Redesigning an antibody Fv against a MoaD/ThiS family protein

A leucine in one loop of the target, a MoaD/ThiS family protein, lay where the heavy and light chains of the starting antibody met. Every structure here was modelled, and every effect on binding is a computed prediction, with nothing measured.

Target: MALRIKLFGTLAHLAKTHELNIKLEREKPIGEILREYIPNYDKLKDVIIIVNGLRVNEEFLVKEGDEIKVFPVISGG

Starting Fv: VH: QVQLQQSGPELVRPGVSVKISCKGSGHTFTDSFIHWVRQSHVKSLEWIGVIDTDSGVTNYNQRFKGKATMTVDKSSSTAYLELARLTSEDSAIYYCSRNDYSDEGLESYWGQGTTLTVSS VL: DIMLTQSPLSLPVSLGDQASISCRSSQGLYYPGQGNFLEWYLQKPGQSPKLLIYKGSNRASGVPDRFSGSGSGTDFILKISRVEAEDLGVYYCFQTYGYPPTFGGGTKLEIK

Structure prediction before any mutation:
């Protein structure tokens, strides 16, 4: 089972995909994953990260089977 | 126009279960997150949990694990909250709310509430 | 759990007054690059809550600009520049920084 991340708006454009499917060996902070797979992620501001329906910060540990959706906030950029 | 219509009031004895419904209309049901919240005179507002209507994945407040079960029926655009082994402490108004996230931010819509009275 | 303490519990006003409502959190709600994990809701008499402010200071769609949210760290304020009759009700703050998400106890805005 893979970690599924849906990317919205500008994030989909930067990553050149609307969905990431990532195999994890262990639980990891969601911020580490986004920095690894989304070019120039650190230059974005006001990102909204939803894990299993909850808005979380970048330190939240995610695992395979979690449902993740990430939105940029355009007005904050 | 987004609307959430909840089932009617419930008056029940302790020890039974009830199932509260929350029917959505106006927007696509499967692109949203349904939260359940209860409001009592003693504890005011308490978050019960959230269900992703797309995947059916749930996240529960630890205090409600074993008490609450959230489900969705995509074909009827309806979310459900089942409450088990009711006590008088479960008497409250139960709300569903829909959160829609977009690149413009958060939109939140609430059902009208379902009053649950558990009398001994 | 993160505790949110609102003050005052009741705020009597005359129409047209400015009102200020405070929400104090037992933990900081700010995360760099993501903002504040704090929302404000209004529950009018006989109605369900409605979202006013998210991320501490962002007005939700359709919310008049007389509502403004501010604050840092653990202290947040909702201001209403000129109170109207439709603004009366109970205001709640809500945090999503910690698990579980929690509400403040409410502040009732009412006519003197």
């Amino acid at each position: 089972m893979a970690l599924r991340i849906k990317l919205f708006g500008t994030l989909a454009h930067l990553a050149k995909t609307h969905e990431l499917n990532i195999k994890l060996e262990r639980e990891k902070p969601i911020g580490e994953i986004l920095r690894e797979y989304i070019p120039n992620y650190d230059k974005l501001k006001d990102v909204i990260i939803i894990v299993n329906g909850l808005r979380v910060n970048e330190e939240f540990l995610v695992k395979e089977g979690d449902e993740i959706k990430v939105f940029p906030v355009i007005s904050g950029g | 126009q987004v609307q959430l219509q909840q089932s009617g009031p419930e008056l029940v004895r302790p020890g039974v279960s009830v199932k509260i419904s929350c029917k959505g209309s106006g927007h696509t049901f499967t692109d949203s997150f349904i939260h359940w919240v209860r409001q009592s005179h003693v504890k005011s507002l308490e978050w019960i949990g959230v269900i992703d209507t797309d995947s059916g994945v749930t996240n529960y407040n630890q205090r409600f694990k074993g008490k609450a079960t959230m489900t969705v029926d995509k074909s009827s655009s309806t979310a459900y909250l089942e409450l088990a082994r009711l006590t008088s402490e479960d008497s409250a108004i139960y709300y569903c709310s829909r959160n829609d996230y977009s690149d413009e931010g958060l939109e939140s819509y609430w059902g009208q509430g379902t009053t649950l009275t558990v009398s001994s | 759990d993160i505790m949110l303490t609102q003050s005052p519990l009741s705020l009597p006003v005359s129409l047209g007054d400015q009102a200020s409502i405070s929400c104090r959190s037992s933990q900081g709600l700010y995360y760099p690059g993501q903002g504040n994990f704090l929302e404000w809701y209004l529950q009018k008499p006989g109605q369900s809550p409605k979202l006013l402010i998210y991320k501490g200071s962002n007005r939700a769609s359709g919310v008049p600009d007389r509502f403004s949210g501010s604050g840092s760290g653990t202290d947040f304020i909702l201001k209403i520049s000129r109170v109207e009759a439709e603004d009366l009700g109970v205001y709640y703050c809500f945090q999503t920084y910690g698990y579980p998400p929690t509400f403040g106890g409410g502040t009732k805005l009412e006519i003197k």

H: and L: mark heavy and light chain residues, numbered sequentially along each chain; unprefixed residues are the target's. Each mutant was built on and compared with the current lead, initially the starting Fv.

1. The first mutant was H:H35N/D54Y/S102Y with L:Q34L. H:Asp54 formed salt bridges with Arg4 and Lys6, L:Gln34 bonded to Arg55 and the Val56 and Glu58 backbone, and the other two made only glancing contact. The set was predicted to impair binding severely and was dropped. No reliable pose emerged, leaving lost polar contacts as just one possible cause.

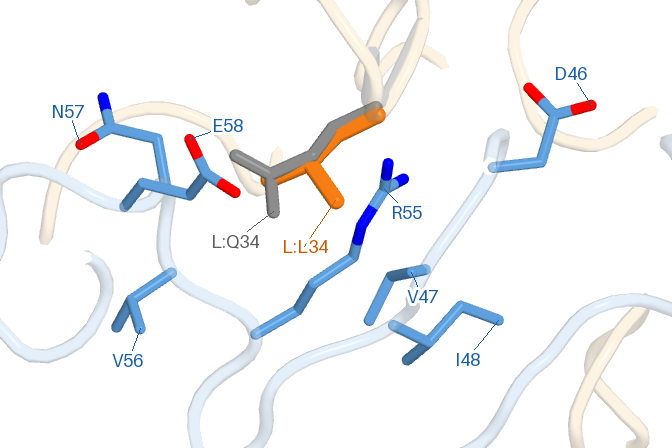
L:Q34L laid onto the earlier pose near Arg55, Val56 and Glu58, with the old side chain gray, the new one orange and target residues blue. These views use one predicted model apiece and draw its polar contacts as dashes; the description keeps to bonds found in a majority of the models.

2. L:G33R/Y97W replaced a CDR-L1 glycine bonded backbone to backbone with Asp46 and a CDR-L3 tyrosine that grazed Asn57. The pair was predicted to improve binding and became the current lead. L:Arg33 formed a salt bridge with Glu58 and bonded to the Leu44 backbone, despite the like charge of nearby Arg35. L:Trp97 still only grazed Asn57, so the arginine seemed the likelier contributor, though it was not tested alone.

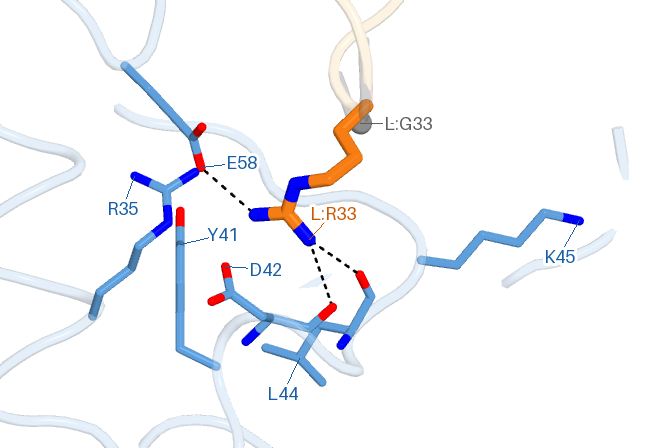
L:G33R with Arg35, Leu44 and Glu58.

3. In H:F33L/D54Q/N59I, the original CDR-H1 phenylalanine lay against Ile50, Gly53 and Lys69, the aspartate paired with Lys6, and the asparagine brushed Asn52 and Leu54. Predicted binding was badly impaired, and the lead stood. Without a dependable pose, the loss of the ring could not be separated from the loss of the charge.

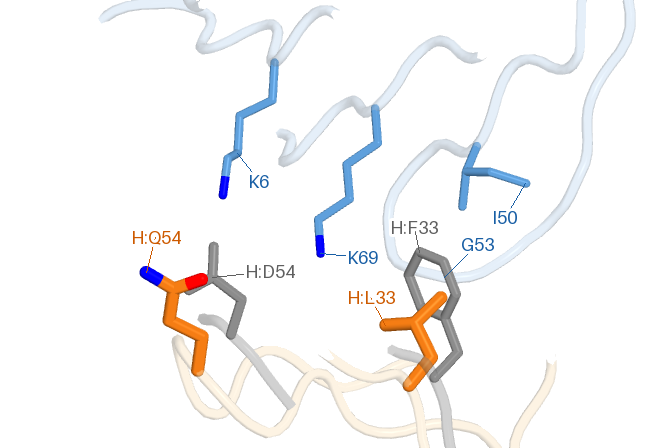
H:F33L/D54Q laid onto the earlier pose near Lys6, Ile50, Gly53 and Lys69.

4. H:D31P/N59D altered the CDR-H1 aspartate paired with Lys6 and the CDR-H2 asparagine beside Asn52 and Leu54. It was predicted to impair binding greatly and was discarded. The complex could not be modelled with confidence. Proline may have strained the loop, or a charge may have suited Leu54's surroundings poorly.

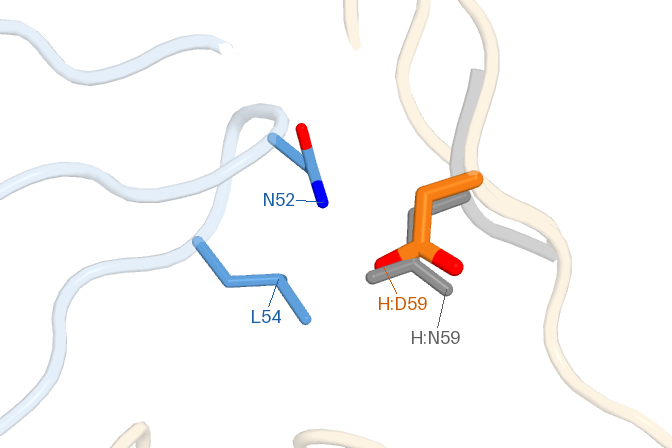
H:N59D laid onto the earlier pose beside Asn52 and Leu54.

5. Next came H:F33Y/Y101F with L:R33K. H:Phe33 covered Ile50, Gly53 and Lys69, H:Tyr101 of CDR-H3 covered Ile48, Ile50 and Phe71, and L:Arg33 engaged Leu44 and Glu58. Though conservative, the changes were predicted to impair binding sharply and were not kept. The new residues retained those contacts, but H:Tyr33 also reached Asn52, while H:Asp52 lost its salt bridge to Lys69 and sat near negatively charged Glu67. The added hydroxyl may have disturbed this corner.

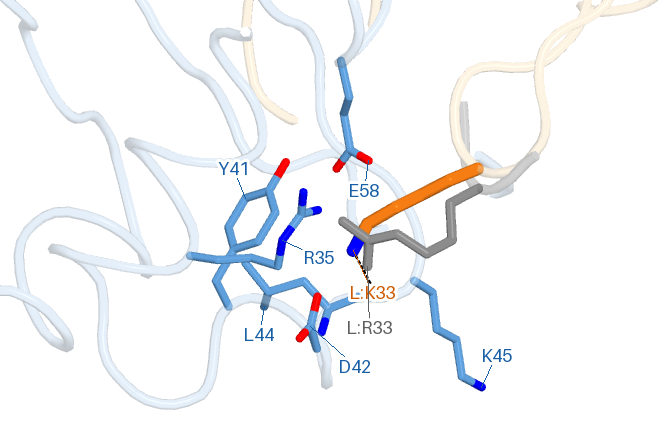
L:R33K with Tyr41, Leu44, Lys45 and Glu58.

6. H:E107K with L:Q34S/P100S changed two residues without lasting target contacts, plus the glutamine engaging Arg55 through Glu58. This mutant was predicted to improve binding and took over as the current lead. L:Ser34 kept only the bond from its backbone to Arg55, suggesting that the long side chain was dispensable. H:Asn59 gained a hydrogen bond to the Asn52 backbone, but the contacts did not clearly explain the gain.

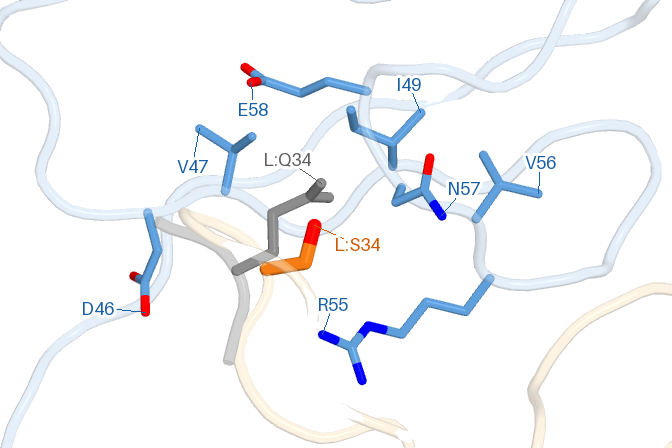
L:Q34S with Arg55, Val56, Asn57 and Glu58.

7. H:D31N/T53P/L106F was combined with L:Y99K. H:Asp31 paired with Lys6, L:Tyr99 of CDR-L3 rested on Phe60, and the other two had no persistent contact. The prediction was improved binding, so all four were carried forward. H:Asn31 now lay against Phe8, L:Lys99 skimmed Leu54, and L:Arg33 settled against Tyr41. Both H:Asp31 and H:Asp54 lost their salt bridges to Lys6, which therefore looked nonessential. No single change could be credited.

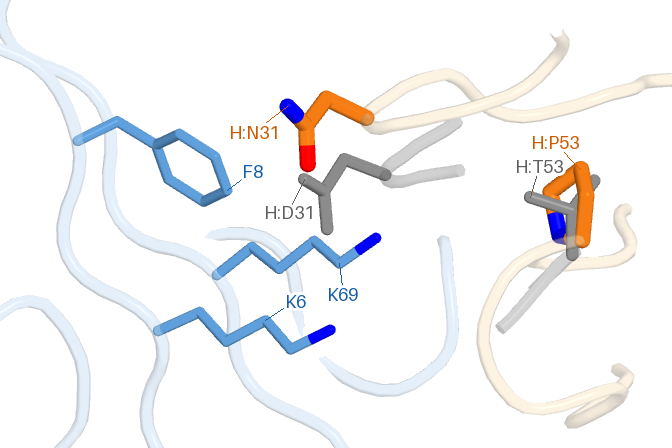
H:D31N/T53P with Lys6, Phe8 and Lys69.

8. This mutant joined H:F33M/D52G/N59W to L:P101L. H:Phe33 by now also touched Phe71, H:Asp52 paired with Lys69, H:Asn59 bonded to the Asn52 backbone, and L:Pro101 lay on Leu54. A large impairment of binding was predicted, and the lead stayed. The pose shifted: H:Met33 no longer reached Lys69 or Phe71, and the Asn52 bond and the salt bridges to Lys69 disappeared. Contact between H:Trp59 and Phe60 apparently could not compensate.

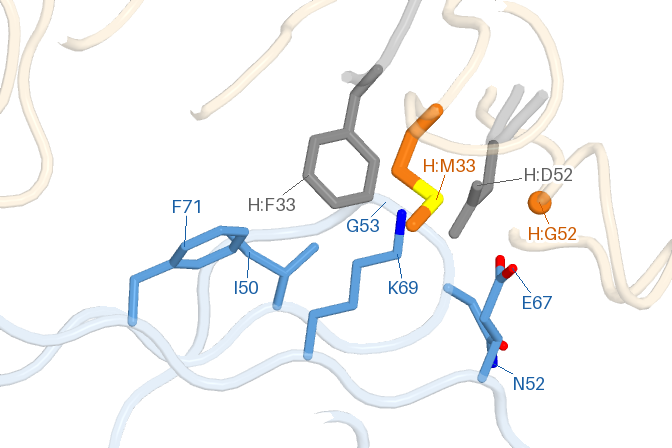
H:F33M/D52G with Ile50, Gly53, Glu67, Lys69 and Phe71.

9. H:F33Y/G105S changed the ring spanning Ile50, Gly53, Lys69 and Phe71, along with a CDR-H3 glycine that just reached Ile74. It was predicted to impair binding and was set aside. H:Tyr33 lost Phe71, and H:Ser105 made no stable contact. Together with mutant 5, this suggested that a hydroxyl fitted poorly at H:33, though neither mutant isolated it.

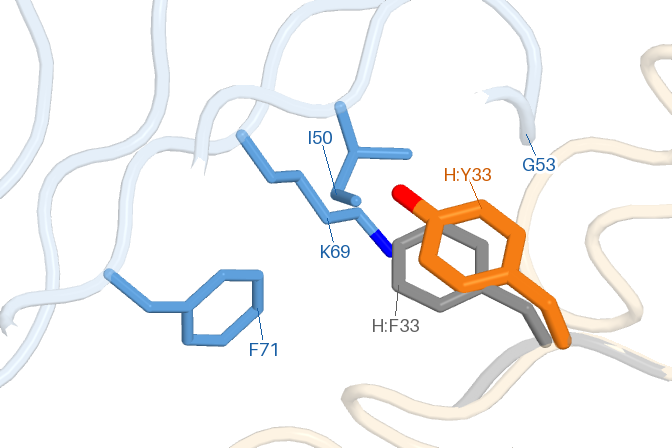
H:F33Y with Ile50, Gly53, Lys69 and Phe71.

10. L:Y31F/F37L altered two CDR-L1 rings. The tyrosine lay along Asn57 through Glu59 and hydrogen bonded to Glu59, while the phenylalanine covered Arg55 through Asn57. Binding was predicted to be heavily impaired, so neither change survived. L:Phe31 kept only Asn57, L:Leu37 kept only Arg55, and L:Asn36 lost its bond to Arg55. The hydroxyl and the broad ring probably helped seat the loop on this polar stretch.

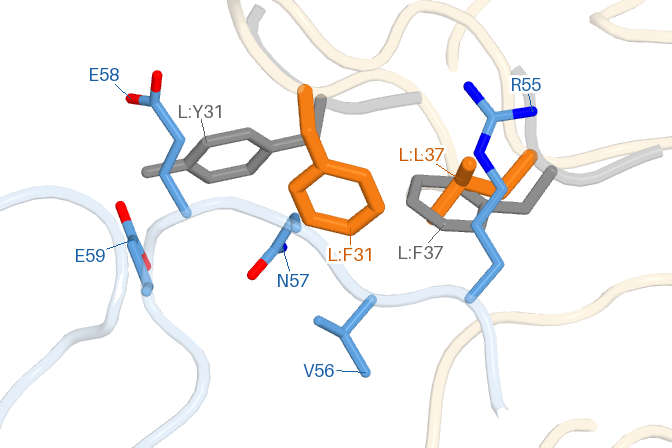
L:Y31F/F37L with target residues Arg55 through Glu59.

11. In H:S55A/Y101W with L:G98N, the serine had touched Glu67, the tyrosine had covered Ile48, Ile50 and Phe71, and the glycine had no consistent partner. The trio was predicted to improve binding and became the current lead. H:Trp101 held the same hydrophobic patch and extended to Arg55, H:Ala55 stayed on Glu67, and L:Asn98 grazed Leu54. The larger ring plausibly covered these strand residues better, although L:Lys99 also gained contact with Phe60.

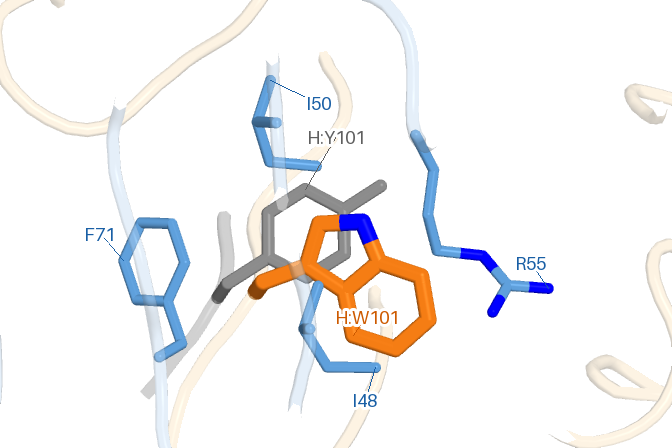
H:Y101W with Ile48, Ile50, Arg55 and Phe71.

12. H:F33L/D52Y came with L:S34T/N58D. H:Phe33 spanned Ile50, Gly53, Lys69 and Phe71, H:Asp52 paired with Lys69, L:Ser34 bonded to Arg55, and L:Asn58 had no regular contact. Predicted binding was essentially unchanged, and the lead remained. H:Leu33 touched only Gly53 and Leu54, but H:Tyr52 lay over Asn52 and Gly53 and hydrogen bonded to Glu67. The new ring may have offset the lost ring and Lys69 salt bridges. L:Thr34 added contacts with Ile49 and Asn57.

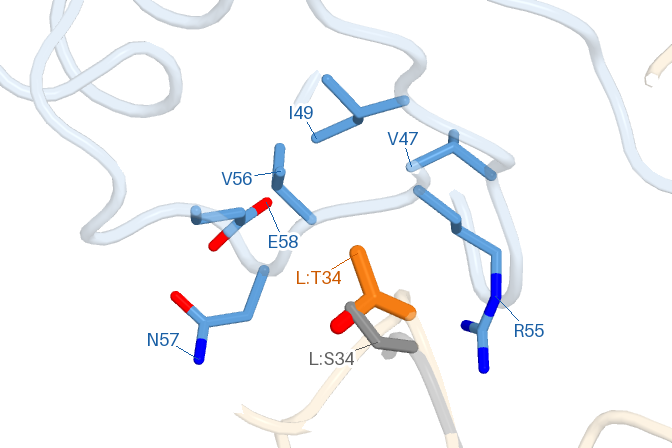
L:S34T with Ile49, Arg55 and Asn57.

13. L:S34T/K99T replaced the serine bonded to Arg55 and the lysine lying on Leu54 and Phe60. It was predicted to leave binding about level and was not adopted. L:Thr34 kept the backbone bond and reached Ile49 and Asn57, whereas L:Thr99 lost Phe60 and H:Trp101 lost Arg55. Gains and losses may have cancelled.

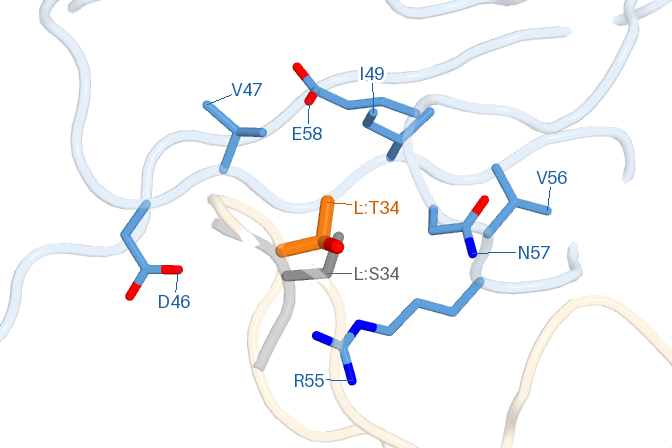
L:S34T with Asp46, Ile49, Arg55 and Asn57.

14. H:V50F accompanied L:R33S/S34P/N36H. H:Val50 sat on Gly53 and Leu54; L:Arg33 now had salt bridges to Asp42 and Glu58 and bonds to the Tyr41, Asp42 and Val47 backbone; L:Ser34 and L:Asn36 bonded to Arg55 through their backbones. These changes were predicted to impair binding drastically and were rejected. No credible pose was found. Dismantling the CDR-L1 network or crowding Gly53 could each have been responsible.

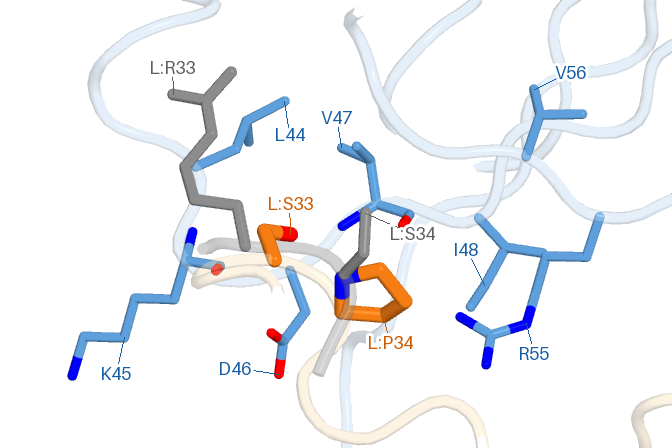
L:R33S/S34P laid onto the earlier pose near Lys45, Asp46, Val47 and Arg55.

15. H:F33K/A55V with L:S34A/K99Y changed the ring on Ile50 and Phe71, the alanine on Glu67, the serine bonded to Arg55, and the lysine on Leu54 and Phe60. The prediction was greatly impaired binding, leaving the lead in place. The Fv docked elsewhere, by Glu27, Glu32 and Tyr37, with H:Lys33 near Lys28. A positive charge probably suited the original hydrophobic spot beside Lys69 poorly.

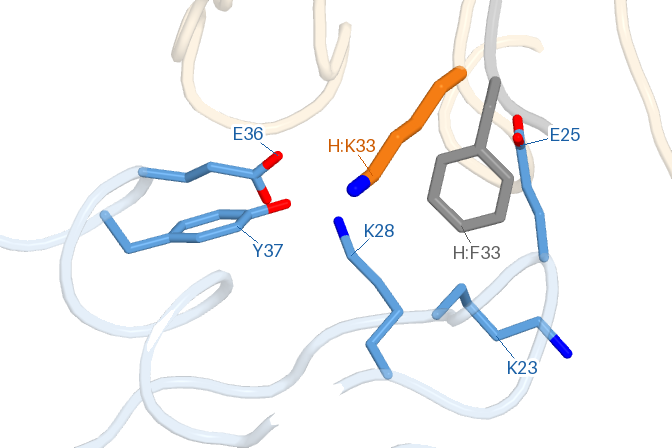
H:F33K, with the old binder laid onto the new pose, near Lys28, Glu36 and Tyr37.

The best design was mutant 11, which carried the changes from mutants 2, 6 and 7 as well. It had a confidently modelled interface and was predicted to bind far better than the start.

Final Fv: VH: QVQLQQSGPELVRPGVSVKISCKGSGHTFTNSFIHWVRQSHVKSLEWIGVIDPDAGVTNYNQRFKGKATMTVDKSSSTAYLELARLTSEDSAIYYCSRNDWSDEGFKSYWGQGTTLTVSS VL: DIMLTQSPLSLPVSLGDQASISCRSSQGLYYPRSGNFLEWYLQKPGQSPKLLIYKGSNRASGVPDRFSGSGSGTDFILKISRVEAEDLGVYYCFQTWNKSPTFGGGTKLEIK

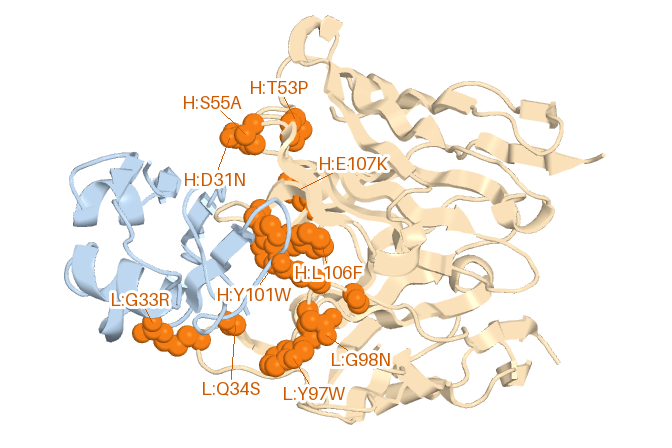
The final complex, with the target pale blue, the binder pale orange and side chains that differ from the start as orange spheres.

Overall, the predictions favored aromatic cover for Ile48, Ile50 and Phe71, supplied by H:Trp101 and H:Phe33. Around Gly53 and Leu54, they favored retaining H:Val50 and H:Asn59. Lys69 was matched by H:Asp52 and H:Asp54, although H:Leu33 with H:Tyr52 was a tolerated alternative. On the light chain side, they favored L:Arg33 reaching Asp42 and Glu58, serine or threonine at L:34 with its backbone bonded to Arg55, and L:Tyr31 and L:Phe37 lying along Arg55 through Glu59. Judging only from changes made in combination, the things to avoid were a hydroxyl or charge at H:33, trimming the CDR-L1 rings, and stripping that loop's polar contacts.